Changes to a nanobody against a Chryseobacterium protein

The target is a secretion system C-terminal sorting domain-containing protein from Chryseobacterium.

Target sequence: MAIDDLTWTCYSTLGVNESTKSVQLPIYPNPIKNSEYLYLNKKVNEILIYNSEGRLIKKSNLKSNSILINDLLKGMYFLKTENTTQKFIVN

Starting nanobody, numbered sequentially rather than by an antibody scheme: QVQLQESGGGLVQAGGSLRLSCAASGSSSSPFMVGWYRQAPGKQRELVAVITSGSPTYADSVKGRFTISRDNAKNTVYLQMDSLRPEDTAVYYCNALSMSGTFKEYWGQGTQVTVSS

Here is the predicted structure of the unmutated complex.
């Protein structure tokens, strides 16, 4: 698997065909504390954050590579963009 | 491993309706989160609708016209598209997130929707 440095992630272990996917670098920091920014590795047009129960907590339509995490209960969340979904922890 | 198969695409006149289906196979559990995305030629992919255990989420451009629903007995998610417009023309992809075991994201192959004016 993996074609170049950015796409080294082994596409043949699990997941999407290499020819149509971008390498998804982890969002950070993870875990994150309230009053910190969560950084994506590229600008996205829309960010949706769901809690572990599947409820939408936050929606942003600002084209950005970051989002402020504030006033969230400690726990597991999912960040969904037009490209992918990633898990993060608020602690 | 989960496989997703979309169906229900086709050609329809503006103002018409289509119902897309996303059938999941290869897993004993229903996916935690299922979404529909679309990509028109020359445009970036965009999220259309998401269904979880909570209330569905919709892109602003489709609110009131599209409805996402789930039939857990058939392990199938539907996207009912009403009042279709030419700008809804795109390849529609379903996407599923499984939390059974390892976090895993799955994509379907897509189904073409073409809305003529």
């Amino acid at each position: 698997m993996a074609i170049d440095d950015l796409t080294w992630t082994c596409y043949s272990t699990l997941g999407v065909n290499e020819s149509t996917k971008s390498v998804q670098l982890p969002i950070y920091p993870n875990p994150i504390k309230n009053s910190e920014y969560l950084y994506l590795n590229k600008k996205v047009n829309e960010i949706l954050i769901y809690n572990s129960e599947g409820r939408l907590i936050k929606k942003s339509n600002l084209k950005s590579n970051s989002i402020l995490i504030n006033d969230l209960l400690k726990g597991m969340y999912f960040l969904k963009t037009e490209n992918t979904t990633q898990k993060f922890i608020v602690n | 491993q989960v496989q997703l198969q979309e169906s229900g695409g086709g050609l329809v006149q503006a103002g018409g309706s289509l119902r897309l289906s996303c059938a999941a196979s290869g897993s004993s559990s229903s996916p935690f989160m299922v979404g529909w995305y679309r990509q028109a030629p020359g445009k970036q992919r965009e999220l259309v609708a998401v269904i979880t255990s909570g209330s569905p989420t919709y892109a602003d451009s489709v609110k009131g016209r599209f409805t996402i629903s789930r039939d857990n007995a058939k392990n199938t998610v539907y996207l009912q598209m009403d009042s279709l417009r030419p700008e809804d023309t795109a390849v529609y992809y379903c996407n599923a997130l499984s939390m059974s075991g390892t976090f895993k994201e799955y994509w379907g192959q897509g189904t073409q929707v073409t809305v003529s004016s």

All structures and binding effects here are inferred by computation, not measured.

Step 1 makes Thr52→Met + Gly54→Arg in the nanobody's CDR2, and predicted affinity is far lower than for the starting design. Thr52 lies against target Tyr50 and Gly54 and hydrogen bonds to the latter's backbone, while the binder's own Gly54 only grazes the target. Methionine lacks threonine's hydroxyl, and arginine adds bulk and charge. The variant cannot be placed reliably on the target, so either could be responsible.

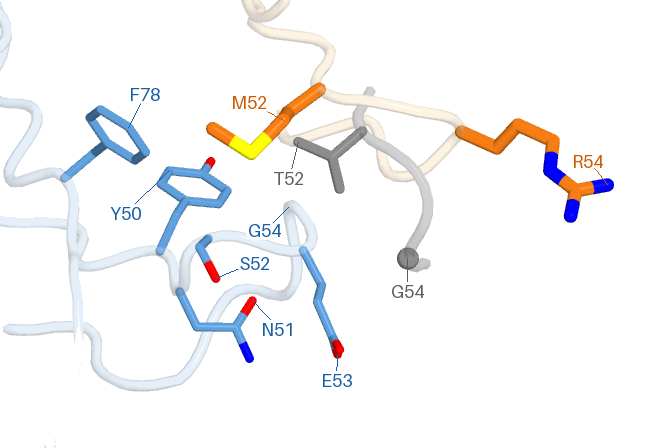
Thr52→Met + Gly54→Arg near target Tyr50, Glu53, Gly54 and Phe78, with old side chains gray, new ones orange and target residues blue. Each close-up shows one of several predicted models, with close polar atoms joined by dashes; the discussion ignores those that don't recur across predictions.

Step 2, Leu97→Asn in CDR3, is predicted to boost binding. Leucine rests on target Phe78, whereas asparagine hydrogen bonds to target Lys80 and Thr85. Binder Phe103 also gains contact with target Thr85 and Gln86. An amide of about leucine's size probably suits this spot because it can engage polar side chains that a hydrocarbon cannot. The change is carried forward.

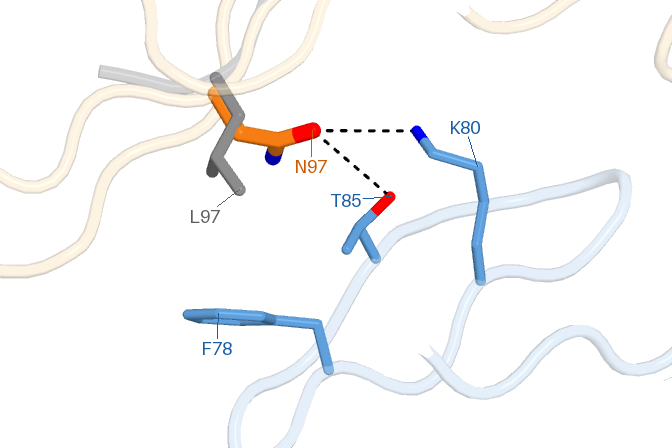
Leu97→Asn beside target Phe78, Lys80 and Thr85.

Step 3 tries Phe32→Leu + Phe103→Lys, which greatly underperforms the best design so far in silico. Phe32, in CDR1, touches target Gly54 and Phe78, and Phe103, in CDR3, spreads across target Phe78, Thr85, Gln86 and Lys87. No dependable complex emerges for the variant. Losing both rings may be costly, as may bringing a positive charge near target Lys87.

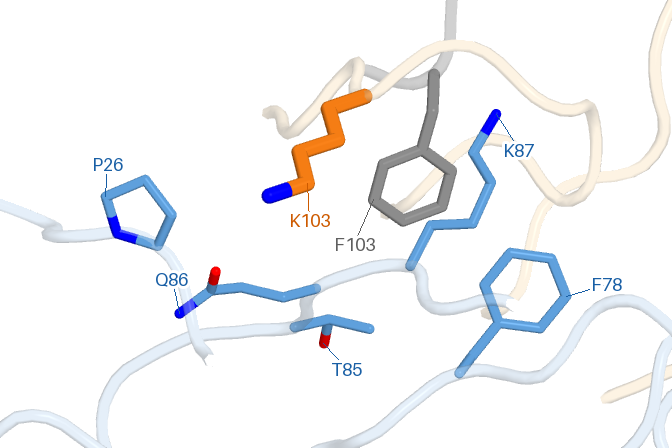
Phe103→Lys, laid onto the earlier design's pose, with target Phe78, Thr85, Gln86 and Lys87.

Step 4 makes Phe32→Leu alone and is computed to be unfavorable. Leucine keeps no lasting contact where the ring reached target Gly54 and Phe78, and other interactions lapse, including a hydrogen bond from binder Glu105 to target Thr85. Being hydrophobic is apparently not enough here. The penalty is smaller than in step 3, which suggests that Lys103 did harm of its own.

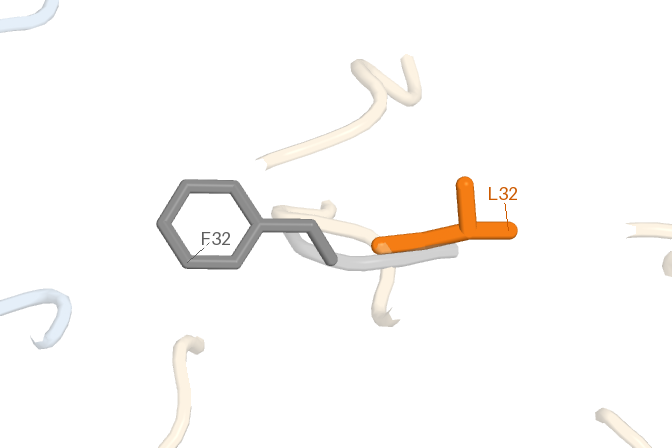
Phe32→Leu, with the old binder laid onto the new pose and no target residue near enough to draw.

With Phe32→Asp + Phe103→Leu, step 5 is expected to give a weaker binder. Asp32 loses the ring's contacts, but Leu103 still meets target Phe78, Thr85, Gln86 and Lys87. The nanobody shifts, and its Leu47 and Val50 leave target Lys80 and Tyr50, respectively. Leucine can evidently cover the patch under position 103, although its effect cannot be separated from the aspartate's.

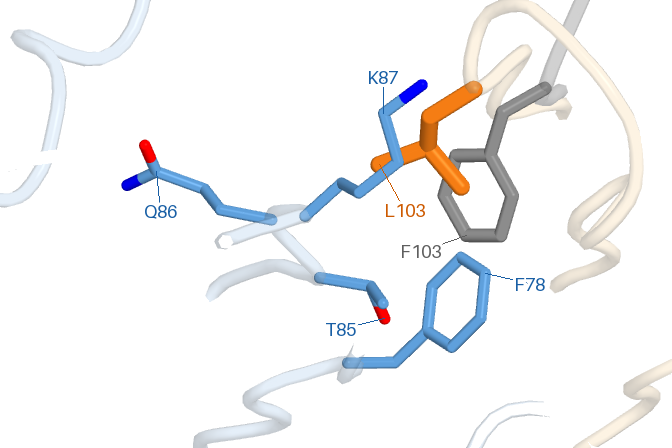
Phe103→Leu against target Phe78, Thr85, Gln86 and Lys87.

Step 6 introduces Ser55→Asp + Ser98→Ala, in CDR2 and CDR3, and predicted affinity is higher. Neither position holds a persistent contact before or after. Binder Phe32 even loses target Gly54, and binder Met99 loses target Met76 and Phe78, so the contacts do not explain the gain. Both changes join the best design so far.

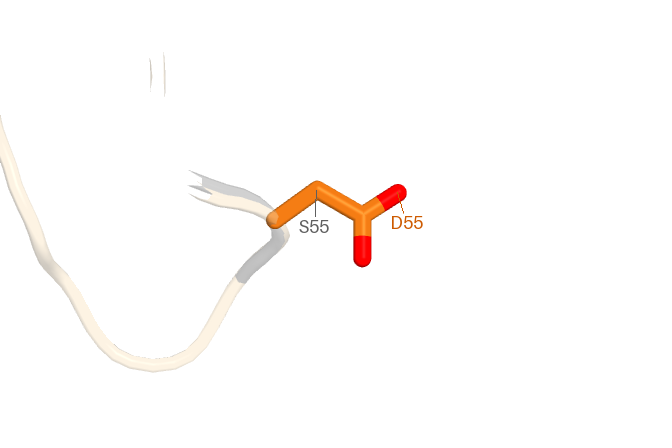
Ser55→Asp, with the old binder laid onto the new pose and no target residue within drawing range.

Step 7, Thr57→Pro in CDR2, leaves predicted affinity about the same. Threonine touches target Leu48 and hydrogen bonds to target Tyr50; proline leans on target Leu56 instead. The salt bridge from binder Asp60 to target Lys59 also disappears. The new nonpolar contact may offset these losses, or they may matter little. Thr57 stays.

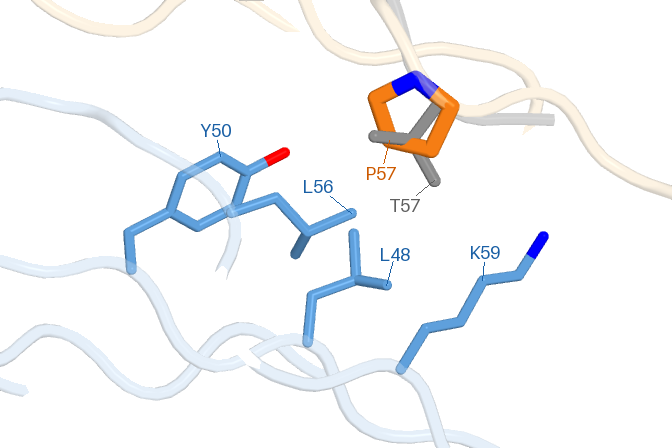
Thr57→Pro among target Leu48, Tyr50, Leu56 and Lys59.

In step 8, Phe103→Ala is predicted to diminish binding sharply. Alanine retains target Lys87 but cannot reach Phe78, Thr85 or Gln86. The binder moves, parting its Thr52 from target Tyr50 and breaking a hydrogen bond between its Glu105 and target Thr85. As a single change, this points directly to position 103, whose large side chain seems to help seat the whole nanobody.

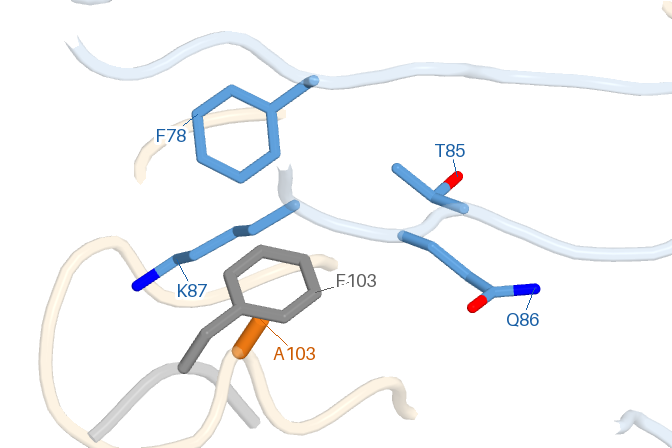
Phe103→Ala with target Phe78, Thr85, Gln86 and Lys87.

Step 9 makes Ser53→Arg in CDR2 and underperforms in silico. Serine hydrogen bonds to the backbone of target Glu53, whereas arginine only brushes that residue. The pose changes, and binder Met33 loses target Phe78. A nearby opposite charge does not guarantee a salt bridge, and arginine may simply be too long for this spot.

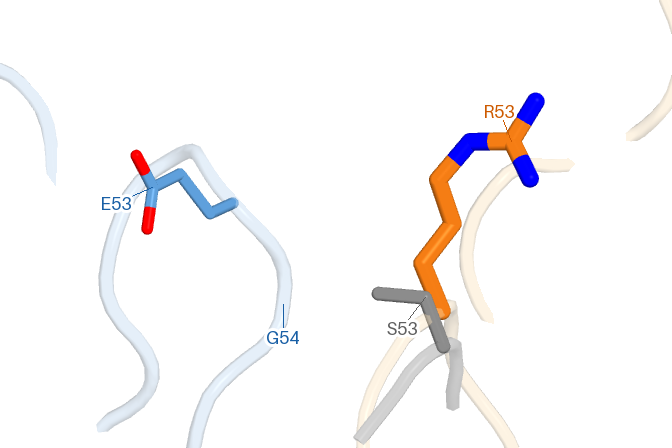
Ser53→Arg next to target Glu53 and Gly54.

Step 10, Thr52→Phe + Phe103→Tyr, is computed to be strongly unfavorable. Phe52 keeps target Tyr50 and Gly54 and adds Phe78, but gives up threonine's backbone hydrogen bond. Tyr103 gains a bond to the backbone of target Thr85 while losing Lys87, and binder Val50 comes off target Tyr50. Either change could carry the cost, and the added contacts apparently fail to repay it.

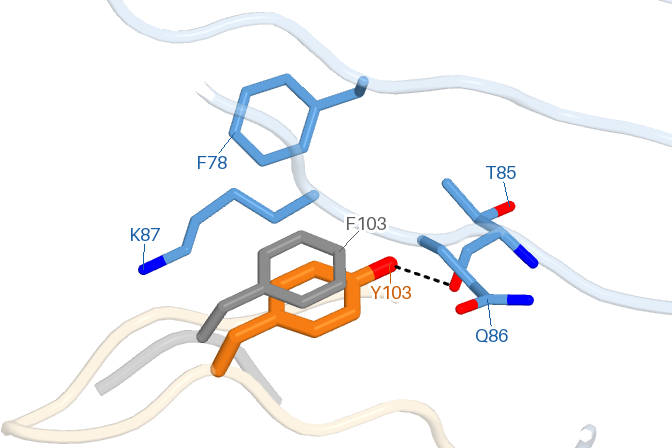
Phe103→Tyr beside target Phe78, Thr85, Gln86 and Lys87.

Step 11 makes Gly54→Leu + Pro56→Ile in CDR2 and outperforms the best design so far in silico. Where glycine hardly met the target, Leu54 lies along the target loop of Glu53, Gly54 and Arg55. Binder Asp55 now touches target Arg55 and bonds to the backbone of target Leu56, and binder Gln44 bonds to target Glu82, although binder Ser53 loses its hydrogen bond. Leucine's added surface is a plausible cause. Ile56 makes no stable contact, but removing proline could also let CDR2 settle differently. Both changes are kept.

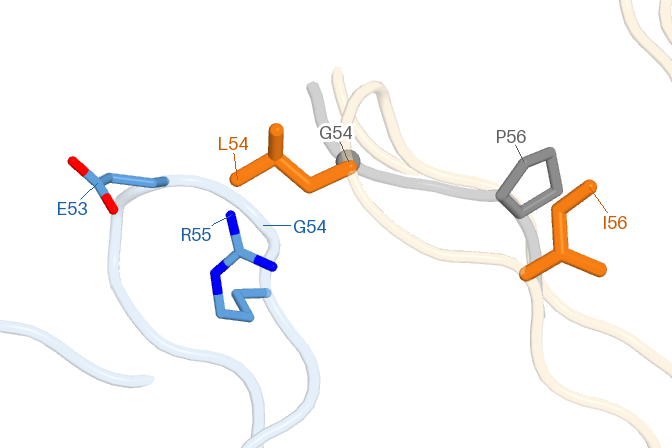
Gly54→Leu + Pro56→Ile by target Glu53, Gly54 and Arg55.

After Thr57→Met + Phe103→Asn in step 12, predicted affinity is much lower. Met57 still touches target Leu48 but drops the hydrogen bond to Tyr50, and Asn103 reaches only target Lys87. The binder shifts, and its framework residues Gln44 and Arg45 lose their bonds to target Glu82. The resemblance to Ala103 makes position 103 the likelier cause, though Met57 may contribute.

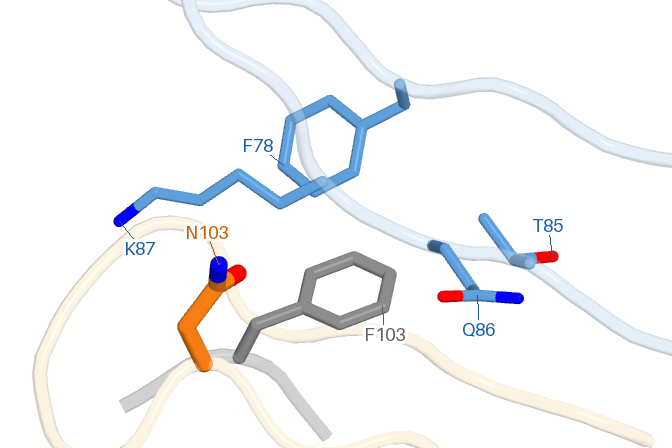
Phe103→Asn with target Phe78, Thr85, Gln86 and Lys87.

Step 13, Asn95→Asp in CDR3, is expected to yield a far weaker binder. Asn95 hydrogen bonds to target Lys80, so an acid might seem a natural partner, yet no trustworthy bound arrangement is found. Several binder side chains already surround that lysine. Perhaps a carboxylate there pays too much for shedding water, or the amide's hydrogen bond donor is needed.

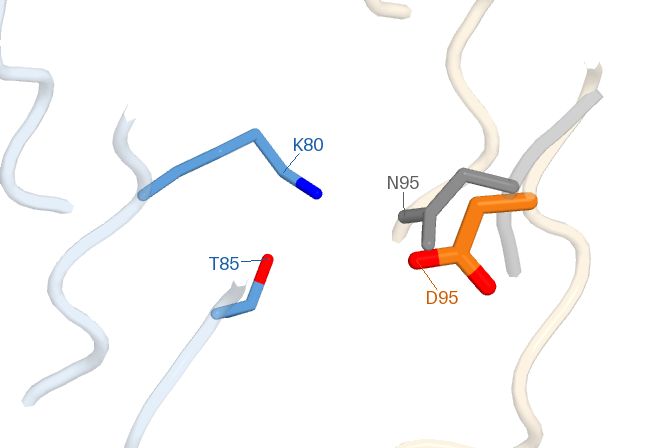
Asn95→Asp, laid onto the earlier design's pose, near target Lys80 and Thr85.

Step 14 pairs Val34→Met + Ser100→Gly, in CDR1 and CDR3, and is computed to be roughly neutral. Neither position engages the target consistently in either form, which fits the result, although binder Met33 slips off target Phe78. The pair is not retained.

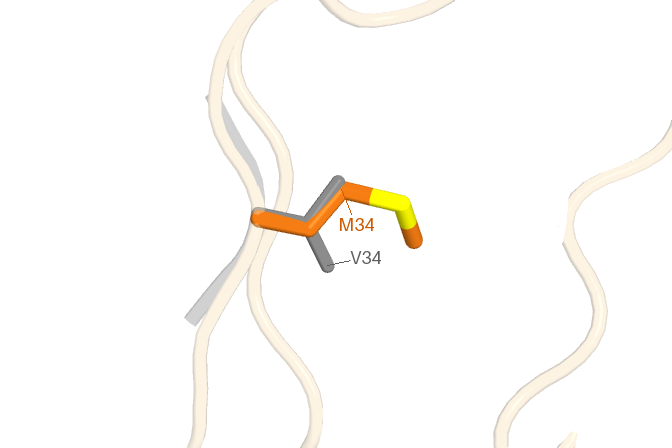
Val34→Met, with no target residue close enough to show.

In step 15, Phe32→Met + Asp55→Tyr is predicted to diminish binding greatly. Met32 preserves contact with target Phe78. Tyr55 lies on target Glu53, Gly54 and Arg55, giving up aspartate's bond to the backbone of target Leu56. The nanobody repositions, and its Gln44 loses hydrogen bonds to target Asn45 and Glu82. The bulky tyrosine may displace CDR2, but losing the ring at position 32 could also matter.

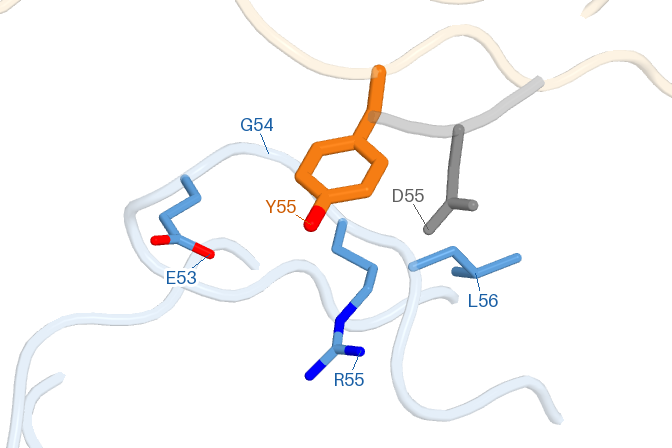
Asp55→Tyr alongside target Glu53, Gly54, Arg55 and Leu56.

Step 16, Phe32→Leu + Thr52→Val, underperforms by a wide margin in silico. Valine has nearly threonine's shape but no hydroxyl to offer the backbone of target Gly54, and leucine has already failed once to reach target Phe78. The two losses may add up, though without a credible model of the complex this remains an inference.

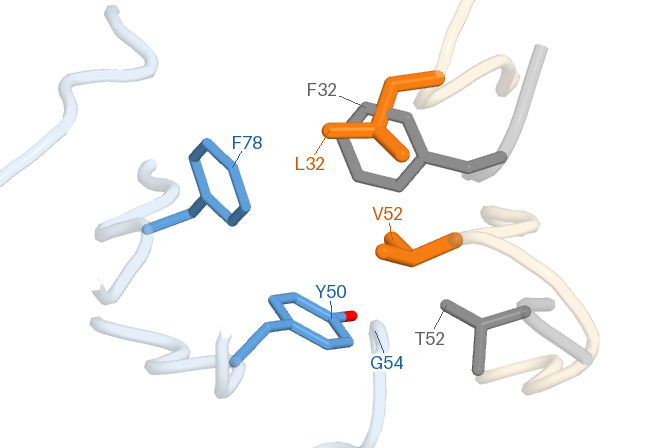
Phe32→Leu + Thr52→Val near target Tyr50, Gly54 and Phe78.

Step 17 makes Ser28→Thr in CDR1, and predicted affinity is essentially unchanged. Neither residue stays in touch with the target, so the extra methyl group probably has little to act on. The bond from binder Gln44 to target Glu82 lapses without evident cost. Ser28 remains.

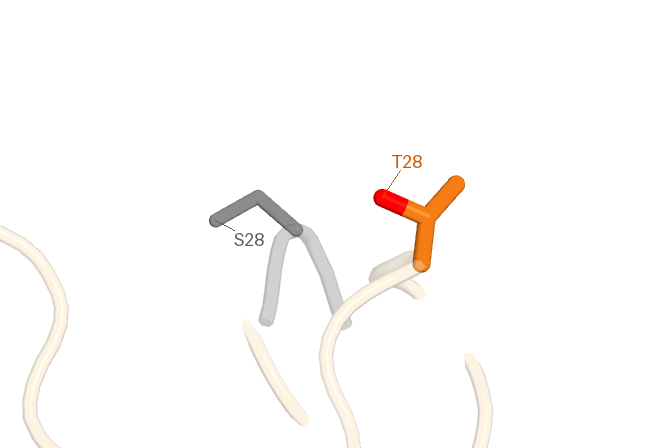
Ser28→Thr, with no target residue near enough to appear.

Step 18, Leu54→Met + Phe103→Ile, is computed to be unfavorable. Met54 covers the same target loop as leucine. Ile103 holds target Phe78 and Thr85 but loses Gln86 and Lys87, and the binder shifts. Isoleucine's smaller footprint is a reasonable explanation, although the methionine is not tested separately.

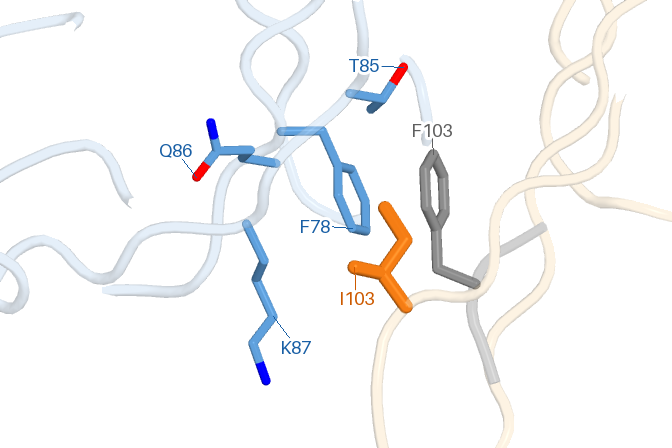
Phe103→Ile against target Phe78, Thr85, Gln86 and Lys87.

The best design overall comes from step 11 and carries Gly54→Leu + Ser55→Asp + Pro56→Ile + Leu97→Asn + Ser98→Ala. It is expected to be a much stronger binder than the starting nanobody, and its interface is modelled with confidence.

Final sequence: QVQLQESGGGLVQAGGSLRLSCAASGSSSSPFMVGWYRQAPGKQRELVAVITSLDITYADSVKGRFTISRDNAKNTVYLQMDSLRPEDTAVYYCNANAMSGTFKEYWGQGTQVTVSS

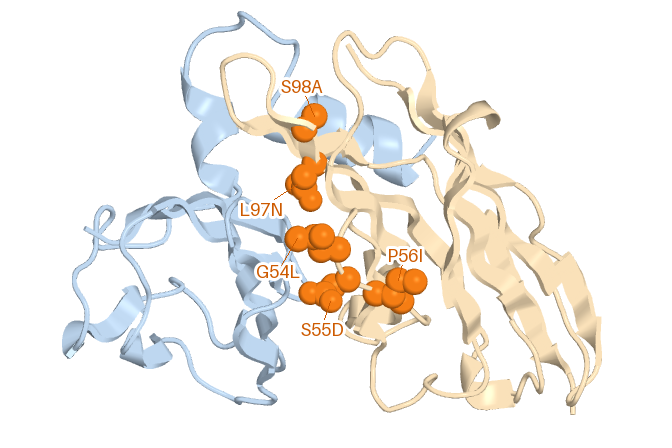
The final complex, with the target pale blue, the binder pale orange and side chains that differ from the start as orange spheres.

Against this target, the predictions favor phenylalanine at binder positions 32 and 103, both meeting target Phe78, with Phe103 extending over target Thr85, Gln86 and Lys87. Beside target Lys80 they favor neutral amides, Asn95 and Asn97. In CDR2 they favor keeping the small hydroxyl side chains of Thr52 and Ser53, with nonpolar Leu54 and hydrogen-bonding Asp55 along the target loop from Glu53 to Leu56. These last two arrive with Ile56 and Ala98, respectively, so their individual worth is unknown. Binder Met33, Tyr37, Gln44, Arg45, Leu47, Val50 and Glu105 supply much of the remaining modelled interface but are never varied.

The predictions disfavor alanine at 103, leucine at 32, arginine at 53 and aspartate at 95, and every combination that replaces Phe32, Thr52 or Phe103 also lowers predicted affinity. They give no support to adding a charge merely because its opposite is near, and favor side chains whose size and hydrogen bonding fit the surface they face.